# Antibody Fv design against a Companilactobacillus DUF1828 domain-containing protein

Target sequence: MSIYNLEKYGLNSFKVSTNAVDEINDGLIFYISKDWSKITDDGYMFNELELMSKKLSVKKRIELCRIFSHFYFCDFDEKTEEIYKKLSPELNLDDVVMSMIQTCTAISTIINYERIGKSND

Starting Fv, with each chain numbered sequentially: VH: QVQLLESGGKLVKPGGSLRLSCAASGFTFSDSEMIWIRQAPGKGLEWISYIPPNGAATIYADSLMGRFTISRDNAKNSLYLQMNSLRTEDTAVYYCAREELVELGGGDGAYVYDHWGQGTLVTVSS VL: DIVMTQSPLSLPVTPGEPASISCRSSQSLLDNDGKIYLEWYLQKPGQSPQLLIYLASNRFSGVPDRFSGSGSGTDFTLKISRVEAEDAGVYYCMQDKQFPLTFGGGTKVEIK

This is the structural model for those sequences.
């Protein structure tokens, strides 16, 4: 049994629906680009950080995304605000999706930690 | 004219290895997604593997348990299937197929598997 | 995985008569783009499969108009309005909505 589904999305894109959840219990979803060059969260986690971590500066949010992306073998594009992983012939999709899940769940944990600290009142 | 020709099928003992090839002509191979499908004698069709045009992020049927590897060489217009740890249940005719865009007008379309090769028989038996 | 179920398993047909083949999916094949990712294939004796119908109802290039596909959601039908001897073979439905790609078990059309 697979922990994600891959389905067509539009004419030249794929949608990756995972069983992993973010800080609000929504399933993590990724997209594979038209040219099969990358898998991306389409800016989702950076936007969640912006909405949920109002005390973090833009520079700190960028640094957070960059650090966790690199730790789990992904990348972060500051211009597009995407967490992504380049696709290559050496990688199969299962490993690629796992790296994306690990990155995004690590970031979700930090968001949840900040929410717990704020909700104690 | 689009042509796909599989080769390399032969008799192999259980536990052996075999590499299949699929030679492509008559289209831009480097732009096409490719799949392998197999058909055991007297049985139905089973999808095995998928490879995008650039060869990245290959996908496999779970039943293969990591024993098979799809690859492509776009300079040679060739698709490959490396099969390891072969079992008797891997006995089948193996087909390659290409994915192609069929236009529906108005900028709309659908990707379909419009051309299949003739198949190559792999027999795994003691 | 999306399970594809075909019926009947075998369909003997008299030349000139209509034929109807059913395919059912365990999940909807309708995607948010409004398309139904269901294909029909014919495998003639000794040949590789050939595409007949895509997106549930579109005839592929060169397919005679006696072939028609219909259905939505999870239930699909392939119809041959007047079966000819050359239509003999095994018909497969396939879903191309999500991986793994899955085929129906096949319907063998025999000309009596």
């Amino acid at each position: 049994m697979s922990i994600y589904n891959l389905e067509k999305y539009g004419l030249n894109s794929f949608k990756v629906s995972t069983n992993a959840v973010d800080e609000i219990n929504d399933g993590l979803i990724f997209y594979i680009s038209k040219d099969w060059s990358k898998i991306t969260d389409d800016g989702y986690m950076f936007n969640e950080l912006e909405l949920m971590s109002k005390k973090l500066s833009v520079k700190k949010r960028i640094e957070l995304c960059r650090i966790f992306s690199h730790f789990y073998f992904c990348d972060f594009d500051e211009k597009t605000e995407e967490i992504y992983k380049k696709l290559s012939p050496e990688l199969n999709l299962d490993d690629v999706v796992m790296s994306m899940i690990q990155t995004c769940t690590a970031i979700s944990t930090i968001i949840n930690y900040e929410r717990i600290g704020k909700s104690n009142d | 004219q689009v042509q796909l020709l599989e080769s390399g099928g032969k008799l192999v003992k259980p536990g052996g290895s075999l590499r299949l090839s699929c030679a492509a002509s008559g289209f831009t191979f480097s732009d096409s997604e490719m799949i392998w499908i197999r058909q055991a004698p007297g049985k139905g069709l089973e999808w095995i593997s998928y490879i995008p045009p650039n060869g990245a992020a290959t996908i496999y049927a779970d039943s293969l348990m990591g024993r098979f590897t799809i690859s492509r060489d776009n300079a040679k217009n060739s698709l490959y299937l490396q099969m390891n740890s072969l079992r008797t249940e891997d006995t089948a005719v193996y087909y390659c197929a290409r994915e192609e865009l069929v236009e529906l007008g108005g900028g709309d379309g659908a990707y379909v598997y419009d051309h299949w090769g003739q198949g190559t028989l792999v027999t795994v038996s003691s | 995985d999306i399970v594809m179920t075909q019926s009947p398993l075998s369909l003997p047909v008299t030349p000139g008569e209509p034929a109807s083949i059913s395919c059912r999916s365990s999940q909807s094949l309708l995607d948010n783009d409004g398309k139904i990712y269901l294909e029909w294939y014919l495998q003639k004796p000794g040949q590789s499969p050939q595409l007949l119908i895509y997106l549930a109802s579109n005839r592929f290039s060169g397919v005679p108009d006696r072939f028609s596909g219909s259905g939505s959601g999870t239930d699909f039908t392939l119809k041959i309005s007047r079966v000819e001897a050359e239509d003999a073979g095994v018909y497969y439905c396939m879903q191309d909505k999500q991986f793994p790609l899955t085929f129906g078990g096949g319907t063998k059309v025999e000309i009596k």

All structures and outcomes here were computed by comparing predicted complexes, and none was measured.

## Heavy CDR-H2

The first variant combined three heavy mutations: P to A at position 52, A to G at 56 and A to I at 57. P52 had rested against target W36, A56 against target L87 and S88, and A57 against target W36, L87 and L93. With all three applied, predicted binding was greatly reduced. No reliable pose emerged, and the loss could not be assigned to one mutation.

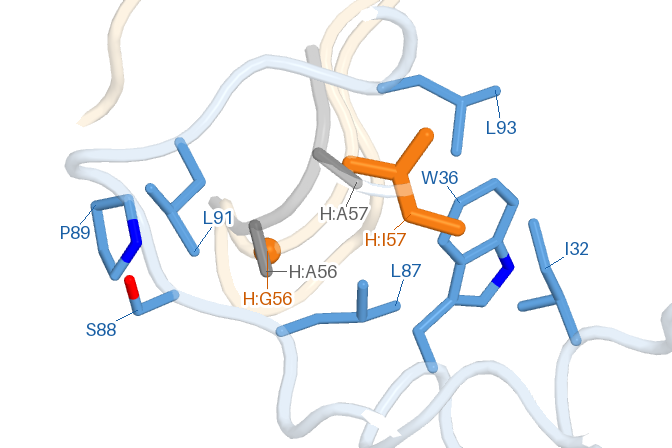
Heavy A to I at 57 and A to G at 56, overlaid on the parent's pose near target W36, L87 and L93, with old side chains gray, new ones orange and target residues blue. In every panel, a dashed line is a polar contact in that particular model; the text goes by what most predictions agree on, which may be fewer bonds.

Heavy A57, with its three hydrophobic neighbors, was next changed alone to H. If this mutation was applied, binding was expected to drop sharply. The complex was too uncertain to interpret, but a bulky, polar ring may not fit where a methyl group sat.

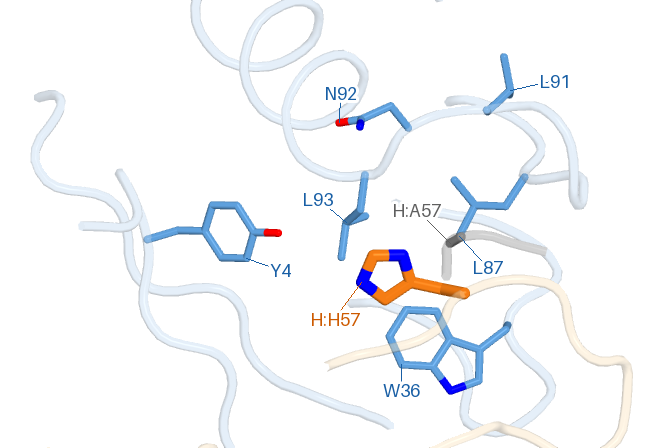
Heavy A to H at 57, with target W36, L87 and L93.

A to G at heavy position 56 removed the methyl group beside target L87 and S88. Bearing this substitution, the Fv was predicted to bind much less strongly. Its placement was uncertain; lost packing or a more flexible loop could be responsible.

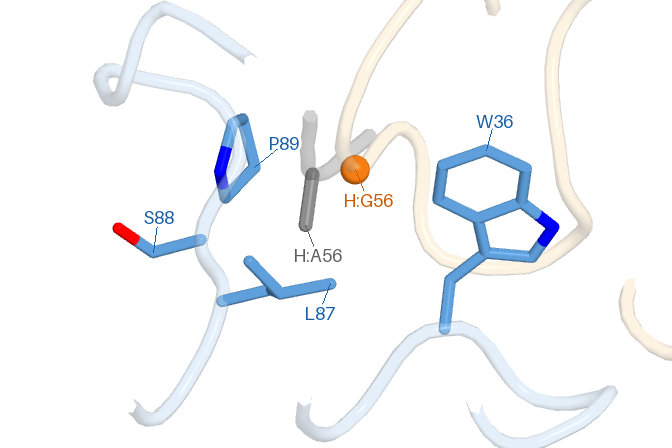
Heavy A to G at 56, with target L87, S88 and P89.

P to V at heavy position 52 replaced the ring that lay against target W36. The computed outcome, relative to the parent, was a large loss. There was no dependable pose, but valine is also nonpolar and of similar size, so proline's shape or backbone constraint probably mattered.

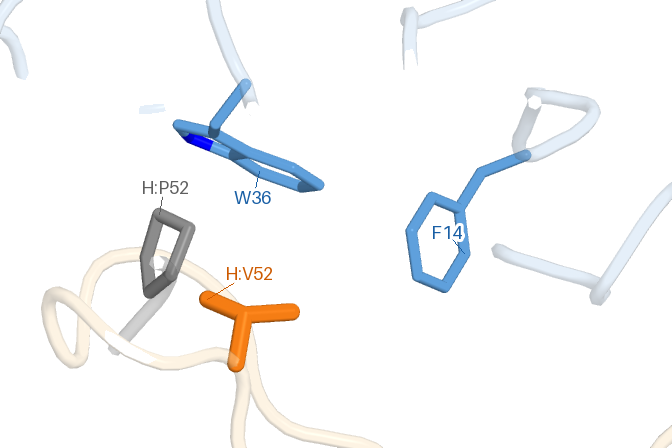
Heavy P to V at 52, with target F14 and W36.

P to D at heavy position 52 offered target W36 a carboxylate instead. With aspartate there, modelled binding was greatly reduced. The pose was again unresolved, consistent with a need for proline, and charge may also suit an aromatic face poorly. The starting design remained the parent.

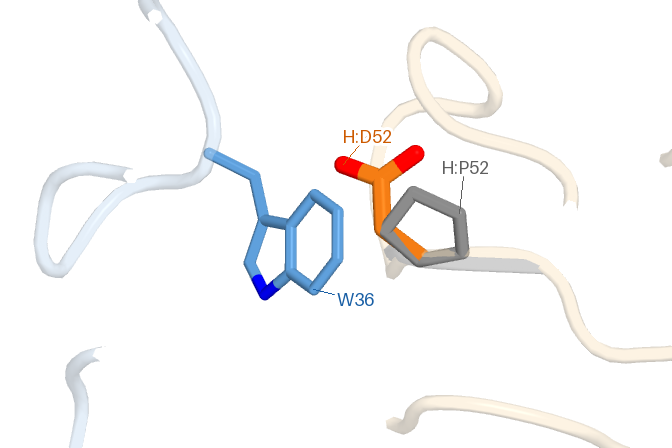
Heavy P to D at 52, overlaid on the parent's pose beside target W36.

## Light CDR-L3 and CDR-L1

L to F at light position 101 altered a residue with no consistent target contact. With phenylalanine in place, binding was predicted to rise greatly, and this variant became the parent. F101 lay against target K8, light D96 gained a backbone hydrogen bond to K8, and light Q98 reached target N5, while heavy I59 left target L93. The larger ring plausibly supported the lysine and settled CDR-L3 against the target strand.

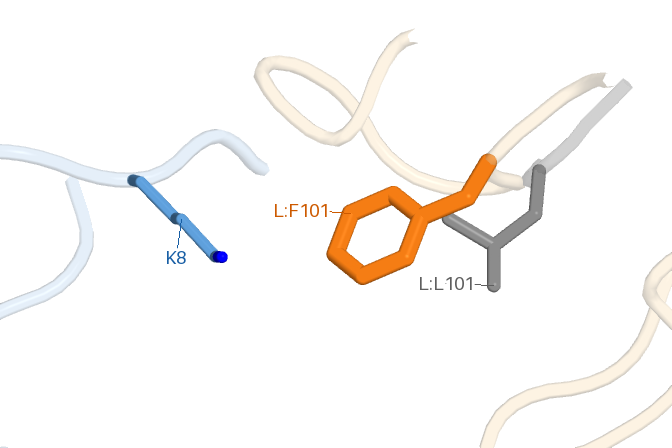
Light L to F at 101, with target K8.

F to Y at light position 101 added a hydroxyl to the ring touching target K8. Bearing tyrosine, the Fv was predicted to bind about as strongly, and the parent kept F101. Y101 only grazed target K8 and F14, suggesting that aromatic bulk mattered more than close contact with the lysine.

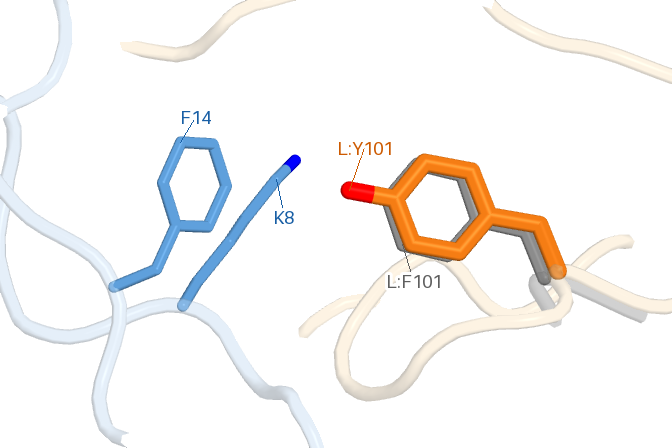
Light F to Y at 101, with target K8 and F14.

D to H at light position 33 replaced an acid lying against target G10. The predicted outcome was a gain, and H33 was carried forward. The histidine contacted target Y9 instead, perhaps because its ring offered the tyrosine a better surface.

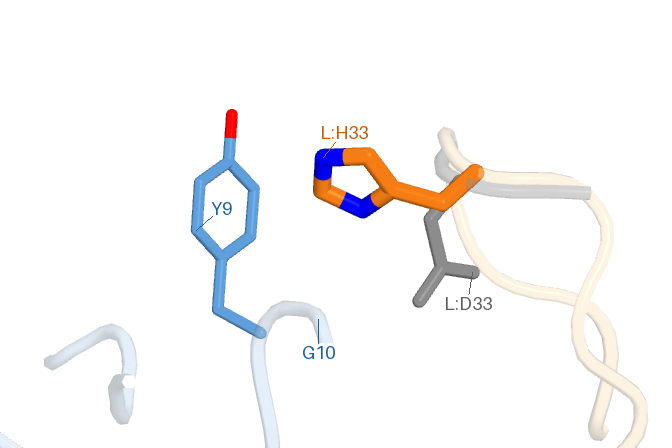
Light D to H at 33, with target Y9 and G10.

## Loops of both chains

The next variant combined N to R at heavy position 54, T to E at heavy 58 and Q to P at light 98. N54 had hydrogen-bonded to the backbone of target D35 and W36, T58 had no stable contact, and Q98 had touched target N5 and E7. With these applied, predicted binding was greatly reduced.

R54 kept only the W36 bond, E58 made no steady contact, and P98 merely brushed target L6 and E7. Heavy A56 also lost target L87 and S88. Both chains appeared to loosen, but no single mutation could be blamed.

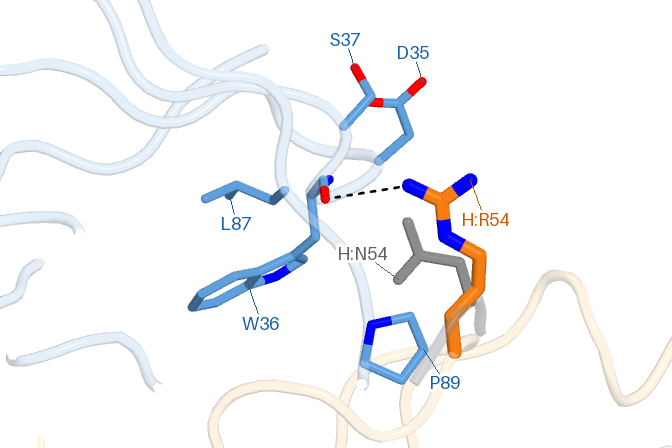
Heavy N to R at 54, with target D35, W36 and S37.

E to D at heavy position 33 came with T to K at heavy 58 and the reversion of H to D at light 33. Heavy E33 had formed a salt bridge with target K34, T58 had no regular partner, and light H33 had touched target Y9. If all three were applied, binding was expected to go up, so this variant became the parent.

Heavy D33 kept the salt bridge, K58 found no lasting contact, and light D33 returned to target G10. Heavy Y50 gained a hydrogen bond to target W36 and light D31 one to the G10 backbone, while light F101 lost contact with target K8. The shorter heavy-chain acid might have adjusted the fit, but its effect was not isolated. Histidine at light 33 was evidently dispensable in this combination.

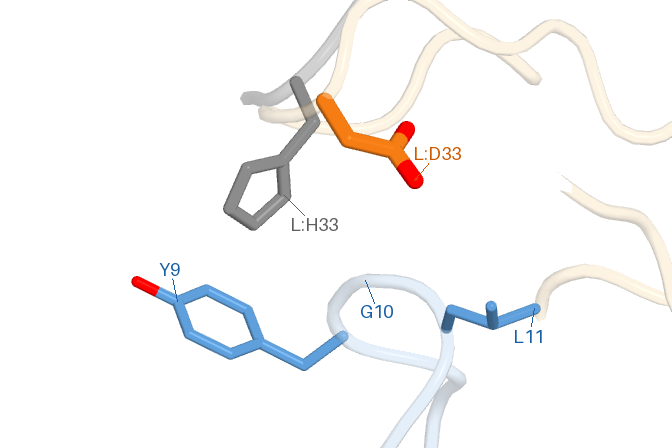
Light H to D at 33, with target Y9, G10 and L11.

Y to L at heavy position 111 was combined with D to F at light 31 and F to Y at light 99. Y111 had rested on target L11 and K34, and D31 had bonded to the target G10 backbone. F99 had made a backbone-to-backbone hydrogen bond with target L6 and packed against L6 and F14. Bearing these substitutions, the Fv was predicted to bind far less strongly. Without a trustworthy pose, lost aromatic packing, a lost hydrogen bond and a buried hydroxyl all remained possible causes.

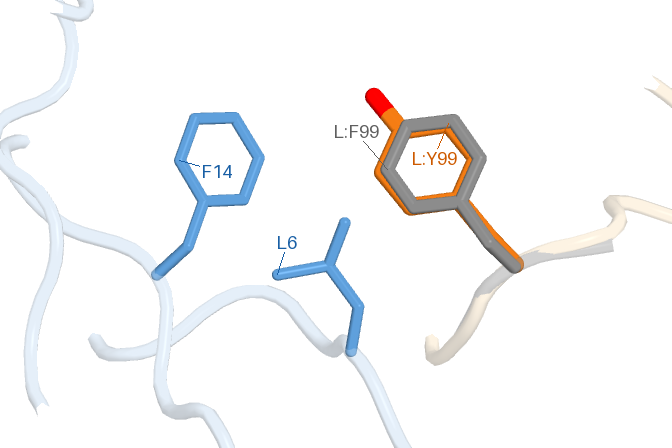
Light F to Y at 99, overlaid on the parent's pose beside target L6 and F14.

D to E at light position 96 lengthened an acid that held target K8 by a salt bridge and a backbone hydrogen bond. The computed outcome was a wash, and D96 stayed. E96 kept the salt bridge and traded the hydrogen bond for packing on K8, while heavy L101 reached target L11. Charge seemed to matter more than length.

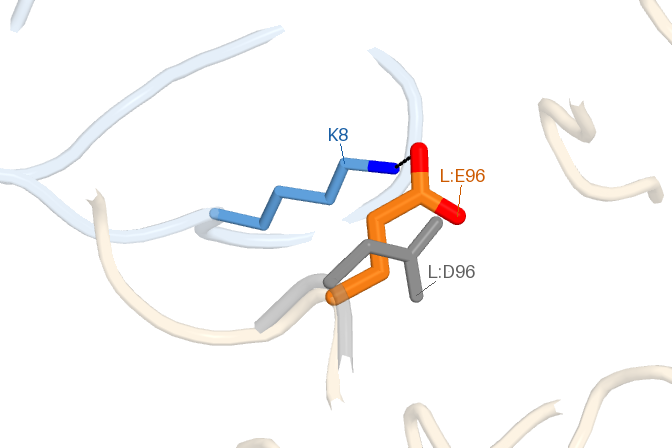
Light D to E at 96, with target K8.

Another variant carried G to L at heavy position 109, D to Y at light 31 and N to W at light 32. G109 had scarcely reached target L11, D31 had bonded to the target G10 backbone, and N32 had touched target Y9. With these applied, modelled binding was reduced. L109 packed against L11 and both aromatics against Y9, but light D31's hydrogen bond and light D33's contact with G10 disappeared. The added bulk apparently did not make up for those losses.

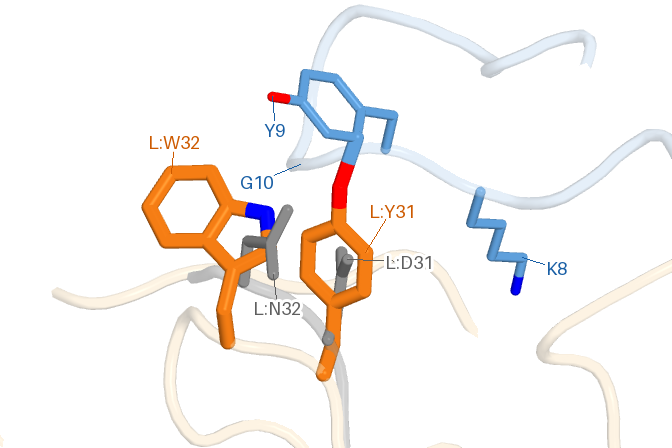
Light D to Y at 31 and N to W at 32, with target K8, Y9 and G10.

P to E at heavy position 52 was joined by E to H at heavy 99 and N to S at light 32. P52 had contacted target W36, and N32 target Y9. E99, initially paired with target K8, formed a salt bridge with K34 in this parent. With this set, binding was expected to fall steeply. No credible pose was obtained. Replacing the proline might have been enough, given its single mutants, though removing an acid could have contributed.

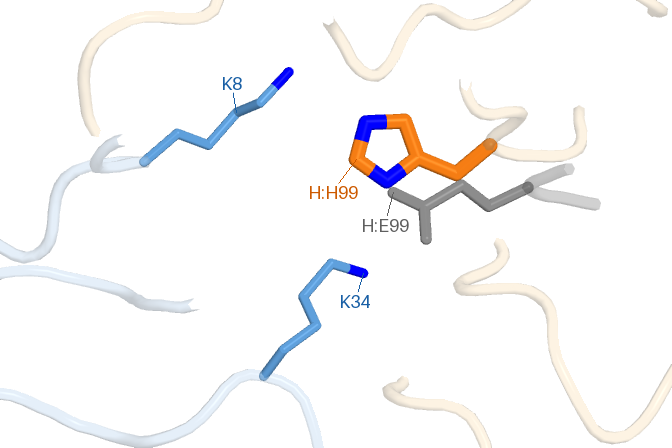
Heavy E to H at 99, with target K8 and K34.

## The interface as a whole

The best design carried E to D at heavy 33, T to K at heavy 58 and L to F at light 101. It was predicted to bind far better than the start, with a confidently modelled interface.

Final sequence: VH: QVQLLESGGKLVKPGGSLRLSCAASGFTFSDSDMIWIRQAPGKGLEWISYIPPNGAAKIYADSLMGRFTISRDNAKNSLYLQMNSLRTEDTAVYYCAREELVELGGGDGAYVYDHWGQGTLVTVSS VL: DIVMTQSPLSLPVTPGEPASISCRSSQSLLDNDGKIYLEWYLQKPGQSPQLLIYLASNRFSGVPDRFSGSGSGTDFTLKISRVEAEDAGVYYCMQDKQFPFTFGGGTKVEIK

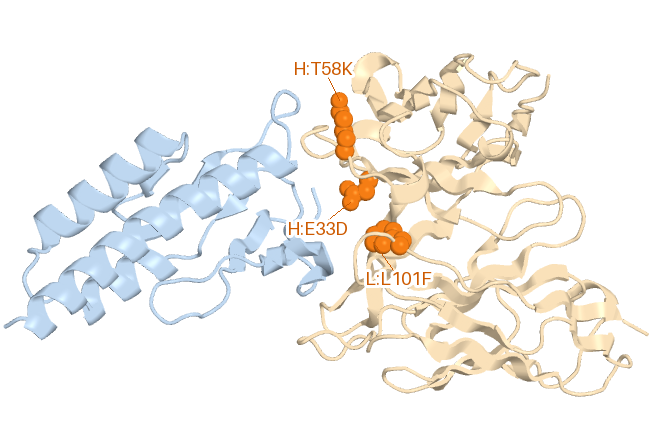
The final complex, with the target pale blue, the Fv pale orange and side chains differing from the start as orange spheres.

Around target W36, L87 and S88, the predictions favored a compact CDR-H2 with heavy P52, A56 and A57, supported by hydrogen bonds from heavy Y50 and N54. They favored acids facing the target's lysines: heavy D33 and E99 at K34, and D or E at light 96 for K8.

Along target L6 to K8, the favored design made backbone hydrogen bonds through light K97 and F99. K97 also paired with target E7, F99 covered L6 and F14, and heavy Y111 covered L11 and K34. An aromatic at light 101 gave the largest predicted gain, even though its direct contact did not persist.

The predictions argued against replacing heavy P52, trimming A56 or enlarging A57. Aromatics in place of light D31, which bonded to the target G10 backbone, also fared poorly, although they were tested only in combinations.